The target is ATP synthase subunit delta from Dehalococcoidia bacterium, and the binder is a 92-residue minibinder.

Target sequence: MTPSARQGRIARRYAQAAFEVARERGQVDRWAAELERLVDLVEGTEAGAFLAAPQVPFEAKQEFVERTLAGFLPEVRNFVLLLVRRRRIKLLRRIFEEFGRLANDYRGVVVAEVTSAVPLEDADKAVIIRQLSELTGKRVILRTRVDPSILGGLIVRVGDKLIDGSVRTRLERLRETLIRG

Starting binder sequence: SEREKKFAEAYEKAKKMKPEELIKEIEEIIKKIEELEKQGKLEKLARFFFFLAIIIYELSVKKSGKFGSKLKKKLKKLIDKIDDYFIKLMKR

This is the structural model for those sequences.
Amino acid sequence: MTPSARQGRIARRYAQAAFEVARERGQVDRWAAELERLVDLVEGTEAGAFLAAPQVPFEAKQEFVERTLAGFLPEVRNFVLLLVRRRRIKLLRRIFEEFGRLANDYRGVVVAEVTSAVPLEDADKAVIIRQLSELTGKRVILRTRVDPSILGGLIVRVGDKLIDGSVRTRLERLRETLIRG
Amino acid sequence: SEREKKFAEAYEKAKKMKPEELIKEIEEIIKKIEELEKQGKLEKLARFFFFLAIIIYELSVKKSGKFGSKLKKKLKKLIDKIDDYFIKLMKR
């Protein structure tokens, strides 16, 4: 097993444990928001390096966490302190991402990534959301991005499924038809 | 990482210092932080804040590191400013 795959498994375990606490207390949305803020505090920062530094005593790290996160849920502070004690604070982004997936599944929500050749208008987004909601049976949150190389149409990714309705693909099929005609 | 190693090294050095040396180091770091603050170099400030946190922790463990009231006031003001910086970092 690769180190990255192992870190992914560890991160999923922490995320599942955090989600169970959040769900039991009706605090899923607040946990998600606070974990996102914690990623900003930790990733690529001096604070993250301090919290991960070997030999720096846990008590010094604890003082920083308790002061800086005083306004956070106590359960989130305790979760961060657990990660620090176990030397797993570097997994925080992966934990946040996996928590988000658990939260979306719990809410009956799915995130769809849509790639288009030009920026989508609001009317286009509404049609895509309705169609994907009917197909998945869930509320759909769109994430859009623009890639002119697809020439037009849409590439939609929902979970592990990909739908390629790009104009490039359709033009290739049309060219085949015209050459024979 | 190199940052992690520097914090680990700073702690190992602080463990070997006498309380008087720790107090002197605190005052030097505060001067550096104030200088960087005037220059608007907030990213560099964070590094020195964590060096300061390490030294304050070790001084408190040695229990003979009593602070004068002037130093306590400076530290409180500085800690408040740096806490505000980290809170803002979390809001980007």

The structures described here, and every change in binding, come from computation and not from experiment.

The first variant joins four mutations, A8S, F49K, F50N and L71F, to the starting design, which serves as the first incumbent. With them, the overall complex is predicted to be much more loosely bound, and the incumbent stays. In the incumbent, Phe49 and Phe50 sit on the binder's helix 3. Phe49 packs against the target's Phe64, and Phe50 against the target's Glu46, Ala47, Phe50 and Phe64. Ala8, on helix 1, only grazes the target, and Leu71, on helix 4, has no steady contact with it. The model cannot place the variant reliably, so its new contacts are unknown. A plausible reason is that lysine and asparagine are poor substitutes for two aromatic rings on a largely apolar patch.

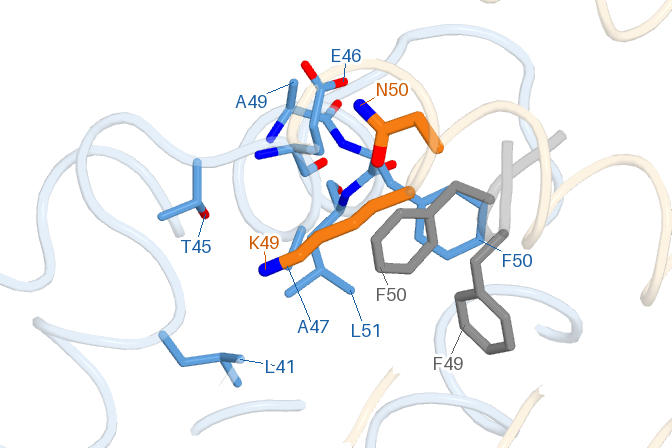
Close-up of F50N and F49K, laid onto the earlier design's pose, with the old side chains in gray, the new ones in orange and target residues including Glu46, Ala47 and Phe50 in blue. Throughout, dashed lines are the polar contacts of just the one model drawn; only those that persist from model to model count as bonds in the text.

The next variant carries R3M, E4P and E12L, all on helix 1. The short version: likely much worse binding, and the incumbent is kept. Arg3 makes a salt bridge with the target's Glu46 and a side-chain hydrogen bond to the backbone of its Gly44. Glu4 pairs with the target's Lys90 and packs on Ala49, Ala52 and Ala53, while Glu12 rests on Gln55. No dependable pose emerges for the variant. The loss probably owes something to charge, since neither methionine nor proline can form the salt bridges that Arg3 and Glu4 make.

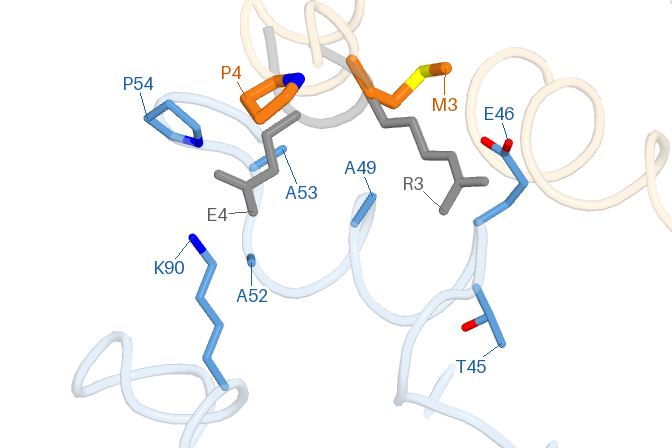
Close-up of E4P and R3M, laid onto the earlier design's pose, near the target's Glu46, Ala49, Ala53 and Lys90.

A third variant brings together R3Q, A8N, F50I and K70E. This set is predicted to make binding much weaker, so the starting design remains the incumbent. Glutamine at position 3 is polar but uncharged, so it cannot replace the salt bridge to the target's Glu46, which may be part of the cost. Isoleucine at position 50 stays apolar but gives up the aromatic ring. Lys70 has no steady target contact to lose, and Ala8 has only a light one. With four mutations and no trustworthy pose, the blame cannot be divided.

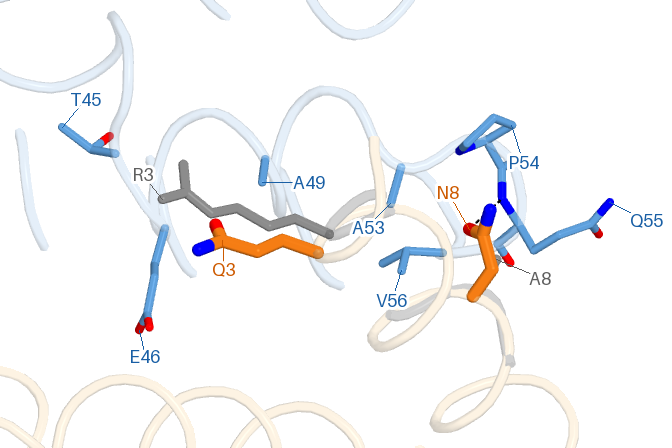
Close-up of R3Q and A8N, with the target's Glu46, Ala49, Ala53 and Gln55 among the residues drawn.

The fourth variant tests a single mutation, D83A. If this binder is edited by D83A, it is expected to bind the target far less strongly, and the incumbent is unchanged. Asp83, on helix 4, packs on the target's Arg67 and forms a salt bridge with it. Alanine has no charge to offer that arginine, which probably explains at least part of the drop in this version of the binder. The variant's own contacts cannot be read with any confidence.

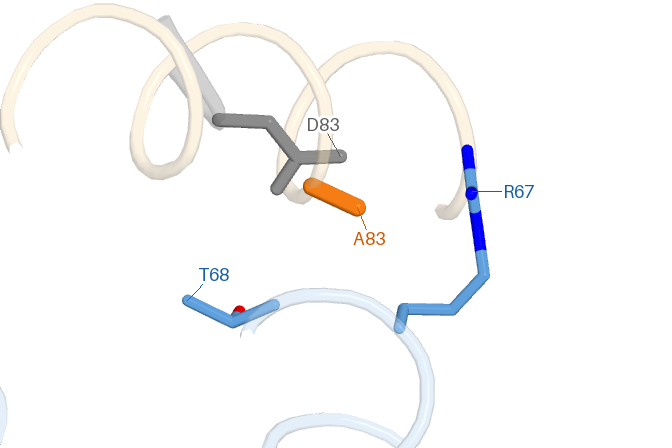
Close-up of D83A beside the target's Arg67 and Thr68.

The fifth variant changes helix 4 at three places: I79H, L89N and M90Q. In this binder, the trio is predicted to reduce binding greatly, and the incumbent holds. Met90 lies against the target's Leu41, Thr68, Leu69 and Phe72, and Ile79 packs on Arg67. Leu89 has no steady target contact. Glutamine is probably a weaker partner than methionine for so apolar a pocket, though the three mutations are not separated and the new pose is unreliable.

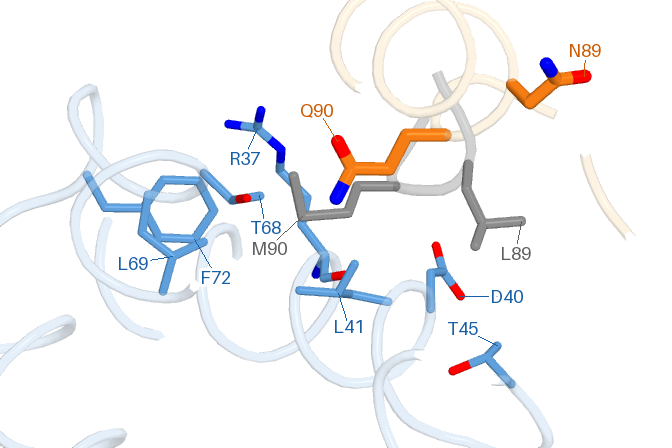
Close-up of M90Q and L89N, laid onto the earlier design's pose, near the target's Leu41, Thr68, Leu69 and Phe72.

The sixth variant combines F7Y, F50L, F51L and I79M. With these mutations, the overall complex is predicted to be much more tightly bound, and the variant becomes the incumbent. On helix 1, Tyr7 keeps Phe7's packing on the target's Ala49 and Phe50, and adds a hydrogen bond to Glu46. Leu50 touches the same four target residues as Phe50 did, and Met79 still packs on Arg67. Position 51 has no steady target contact before or after. Elsewhere, the unchanged Ile87 now packs on Thr68. The tyrosine's polar group, set on a ring that still packs, is a reasonable candidate for the gain, but no variant isolates it.

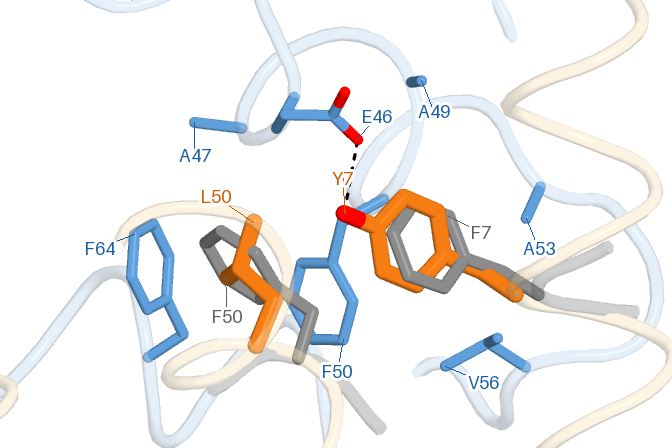
Close-up of F7Y and F50L, with the target's Glu46, Ala49, Phe50 and Phe64 among the residues drawn.

Built on that new incumbent, the next variant holds R3A, Y11S, I54L and Y57L. The short version: likely much worse binding, so the incumbent stays. Tyr11 packs on the target's Val56 and Pro57, Tyr57 on Pro57, Glu59 and Ala60, and Ile54 on Phe50. Arg3 still makes its salt bridge with Glu46. The model finds no convincing pose for the variant. Much of the damage may come from lost size and charge, as alanine and serine are far smaller than the arginine and tyrosine they replace. The milder I54L cannot be judged in this company.

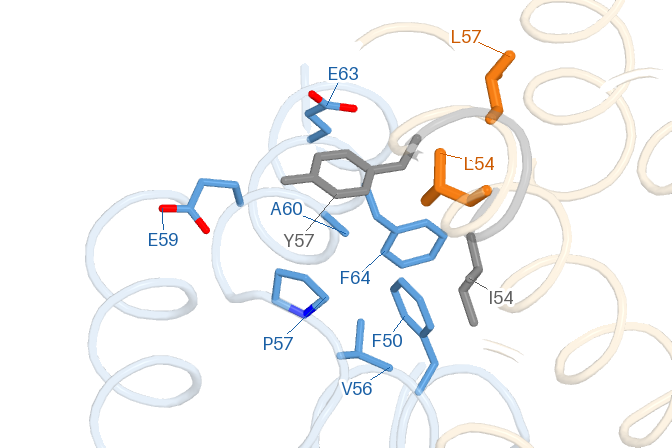
Close-up of I54L and Y57L, laid onto the earlier design's pose, near the target's Phe50, Pro57, Glu59 and Ala60.

I54R comes next, alone. It is predicted to make binding much weaker, and the incumbent is retained. Ile54, on helix 3, packs on the target's Phe50. Arginine is longer and charged, and probably sits poorly against that aromatic ring in a space shaped for isoleucine. Because nothing else changes, the predicted loss belongs to this mutation, even though the resulting pose is uncertain.

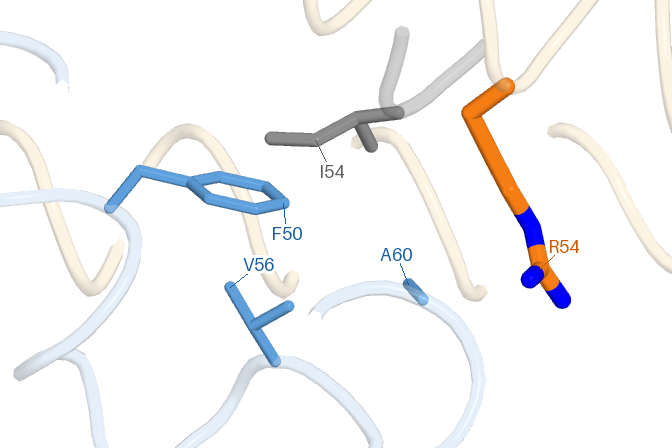
Close-up of I54R near the target's Phe50, Val56 and Ala60.

The following variant contains R3L, L50Q, Y57W and D80Y. If this binder is edited by all four, it is expected to bind the target far less strongly, and the incumbent carries on. Asp80, on helix 4, forms a salt bridge with the target's Arg67, just as Arg3 does with Glu46. Leucine and tyrosine cannot carry those charges, which is a likely contributor. Gln50 also places a polar group where Leu50 packs on Phe50 and Phe64. Tryptophan keeps an aromatic ring at position 57, but its own effect is hidden.

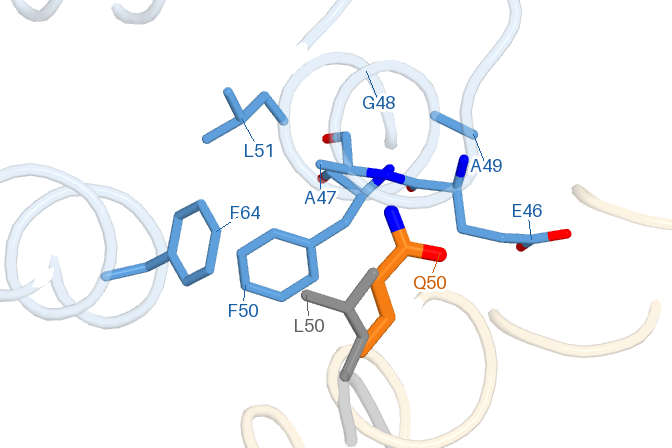
Close-up of L50Q, laid onto the earlier design's pose, near the target's Glu46, Ala47, Phe50 and Phe64.

The tenth variant gathers A46H, Y57K, D83W and M90Y. In this binder, the group is predicted to reduce binding greatly, leaving the incumbent in place. Ala46 packs on the target's Glu46, and the other three positions have the contacts already described. Three of the four replacements are much bulkier than the residues they displace or differ in charge, and the interface may not accommodate them together. The model gives no reliable pose that would show which matters most.

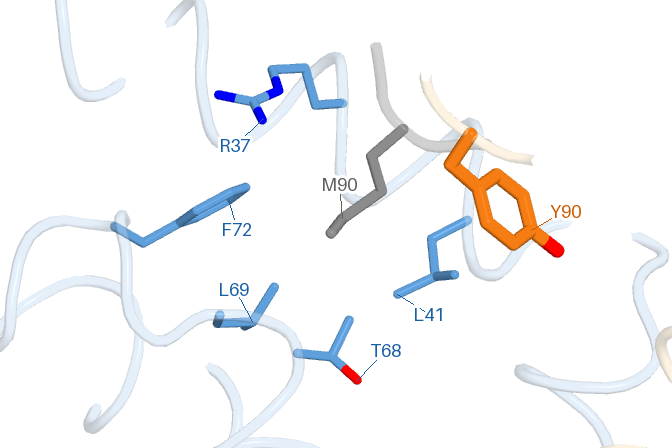
Close-up of M90Y, laid onto the earlier design's pose, near the target's Leu41, Thr68, Leu69 and Phe72.

I82M is tried by itself. With I82M, the overall complex is predicted to be more tightly bound, and it becomes the incumbent. Ile82, on helix 4, has no steady target contact, whereas Met82 lightly touches the target's Phe64. Methionine's longer, flexible, apolar side chain may help it reach that ring. So faint a contact explains the gain only in part.

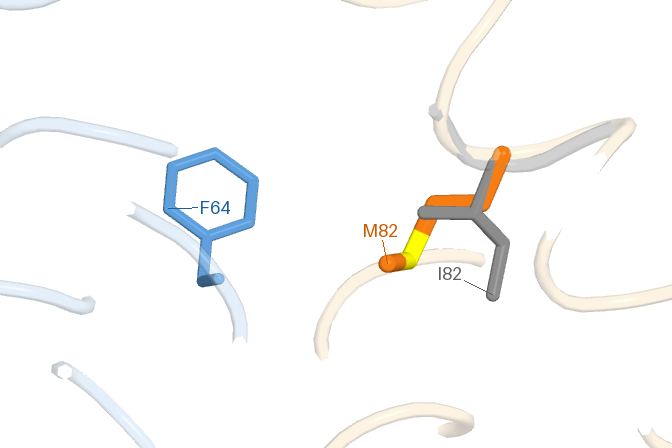
Close-up of I82M and the target's Phe64.

Another variant unites E12N, I54Y, Y57S and F86Y. The short version: likely much worse binding, and the incumbent remains. Phe86, on helix 4, packs on the target's Leu41 and Phe64, while Glu12 now only brushes Gln55. Serine at position 57 is too small to replace the tyrosine's packing on Pro57, Glu59 and Ala60, a probable part of the loss. The pose is not dependable, and the shares of I54Y and F86Y stay unknown.

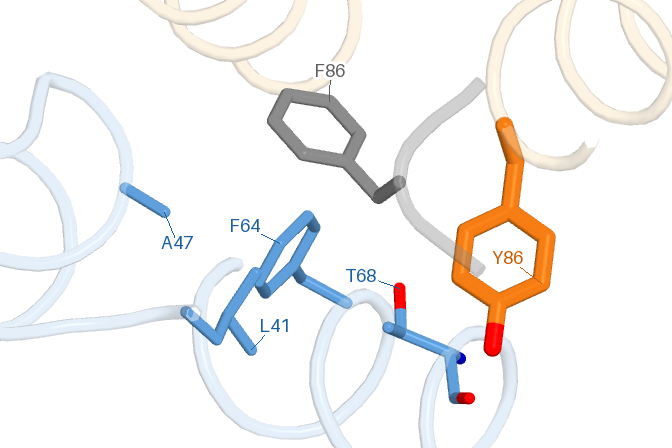
Close-up of F86Y, laid onto the earlier design's pose, near the target's Leu41, Ala47, Phe64 and Thr68.

The next variant pairs A8N and A53L with D83A, the last now in a changed binder. Together they are predicted to make binding stronger, and the variant becomes the incumbent. Asn8 packs on the target's Ala53 and Gln55, and its side chain hydrogen-bonds to the backbone of Gln55. Leu53, on helix 3, packs on Phe50, Glu63 and Phe64, where Ala53 had no steady contact. Ala83 loses the salt bridge with Arg67 but packs on Arg67 and Thr68, and Met82 now packs more firmly on Phe64. The added contacts may outweigh the lost charge pair, though the three mutations are not tested apart.

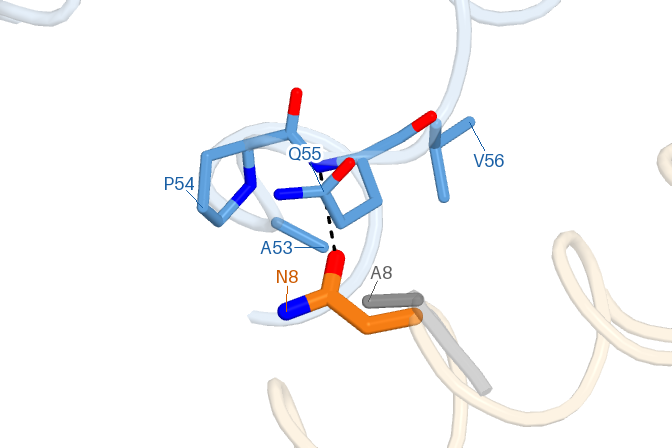
Close-up of A8N near the target's Ala53, Pro54, Gln55 and Val56.

I23M, on helix 2, follows. If this binder is edited by I23M, it is expected to bind the target about as strongly, and the incumbent is kept. Neither isoleucine nor methionine has a steady target contact here, which fits the flat result.

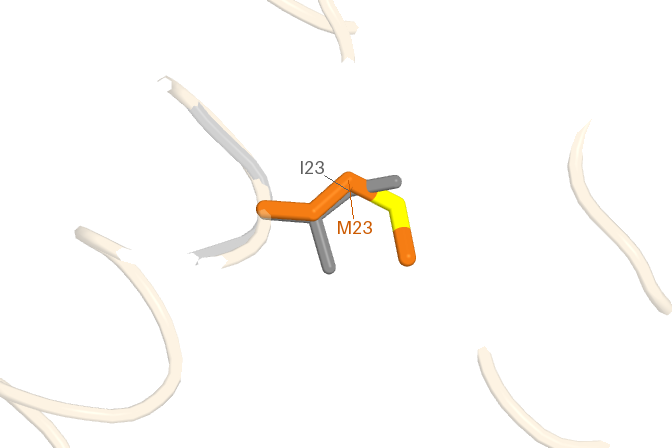
Close-up of I23M, with no target residue near enough to be drawn.

The last variant is V61Q, on helix 3. In this binder, V61Q is predicted to leave binding about the same, and it is not carried forward. Position 61 has no steady target contact with either residue. Elsewhere Met82 gains packing on the target's Arg67, while Tyr7 loses packing on Glu46 and Leu53 loses it on Glu63. These small shifts may roughly cancel.

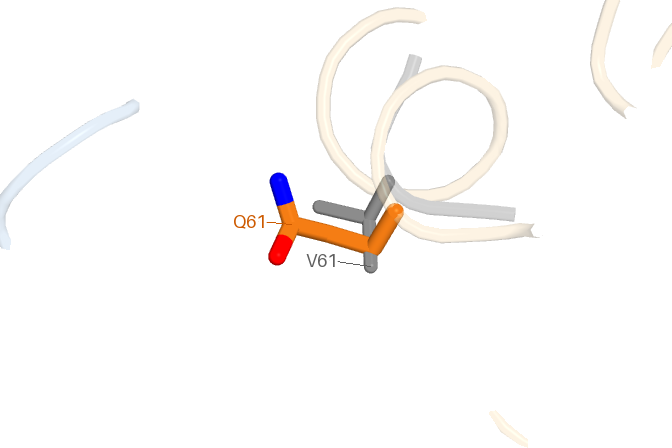
Close-up of V61Q, with no target residue near enough to be drawn.

The overall best is therefore the variant with A8N, A53L and D83A, which also carries F7Y, F50L, F51L, I79M and I82M. It is predicted to bind far better than the starting design.

Final binder sequence: SEREKKYNEAYEKAKKMKPEELIKEIEEIIKKIEELEKQGKLEKLARFFLLLLIIIYELSVKKSGKFGSKLKKKLKKLMDKMADYFIKLMKR

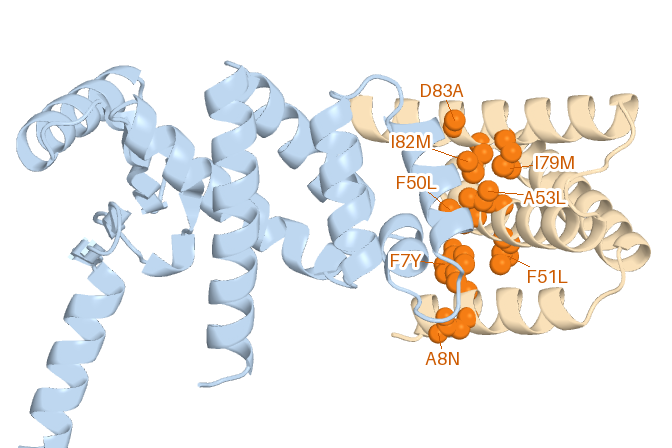
The whole final complex, with the target in pale blue, the binder in pale orange and the side chains that differ from the start as orange spheres.

What this target wants, as far as the predictions go, is an apolar core framed by matched charges. The core forms around the target's Phe50 and Phe64, where the predictions favor leucine at binder positions 50 and 53, isoleucine at 54, methionine at 82 and phenylalanine at 86. Arginine at 54 is the clearest thing to avoid, having failed alone; polar residues at 50 failed only in company. Methionine at 90 suits the pocket of Leu41, Leu69 and Phe72, and both polar-bearing replacements there sat in losing groups.

At the rim, the predictions favor keeping Arg3 for the target's Glu46, Glu4 for Lys90 and Asp80 for Arg67, although each was changed only alongside other mutations. Tyr7 and Asn8 show the value of side chains that can both pack and hydrogen-bond, again without isolated proof. Tyr57 is best left alone, since every set that replaced it lost. Position 83 depends on context: alanine is costly in the starting design, yet acceptable within a later, improved one. Positions 23 and 61, away from the target, offer little to gain from the changes tried.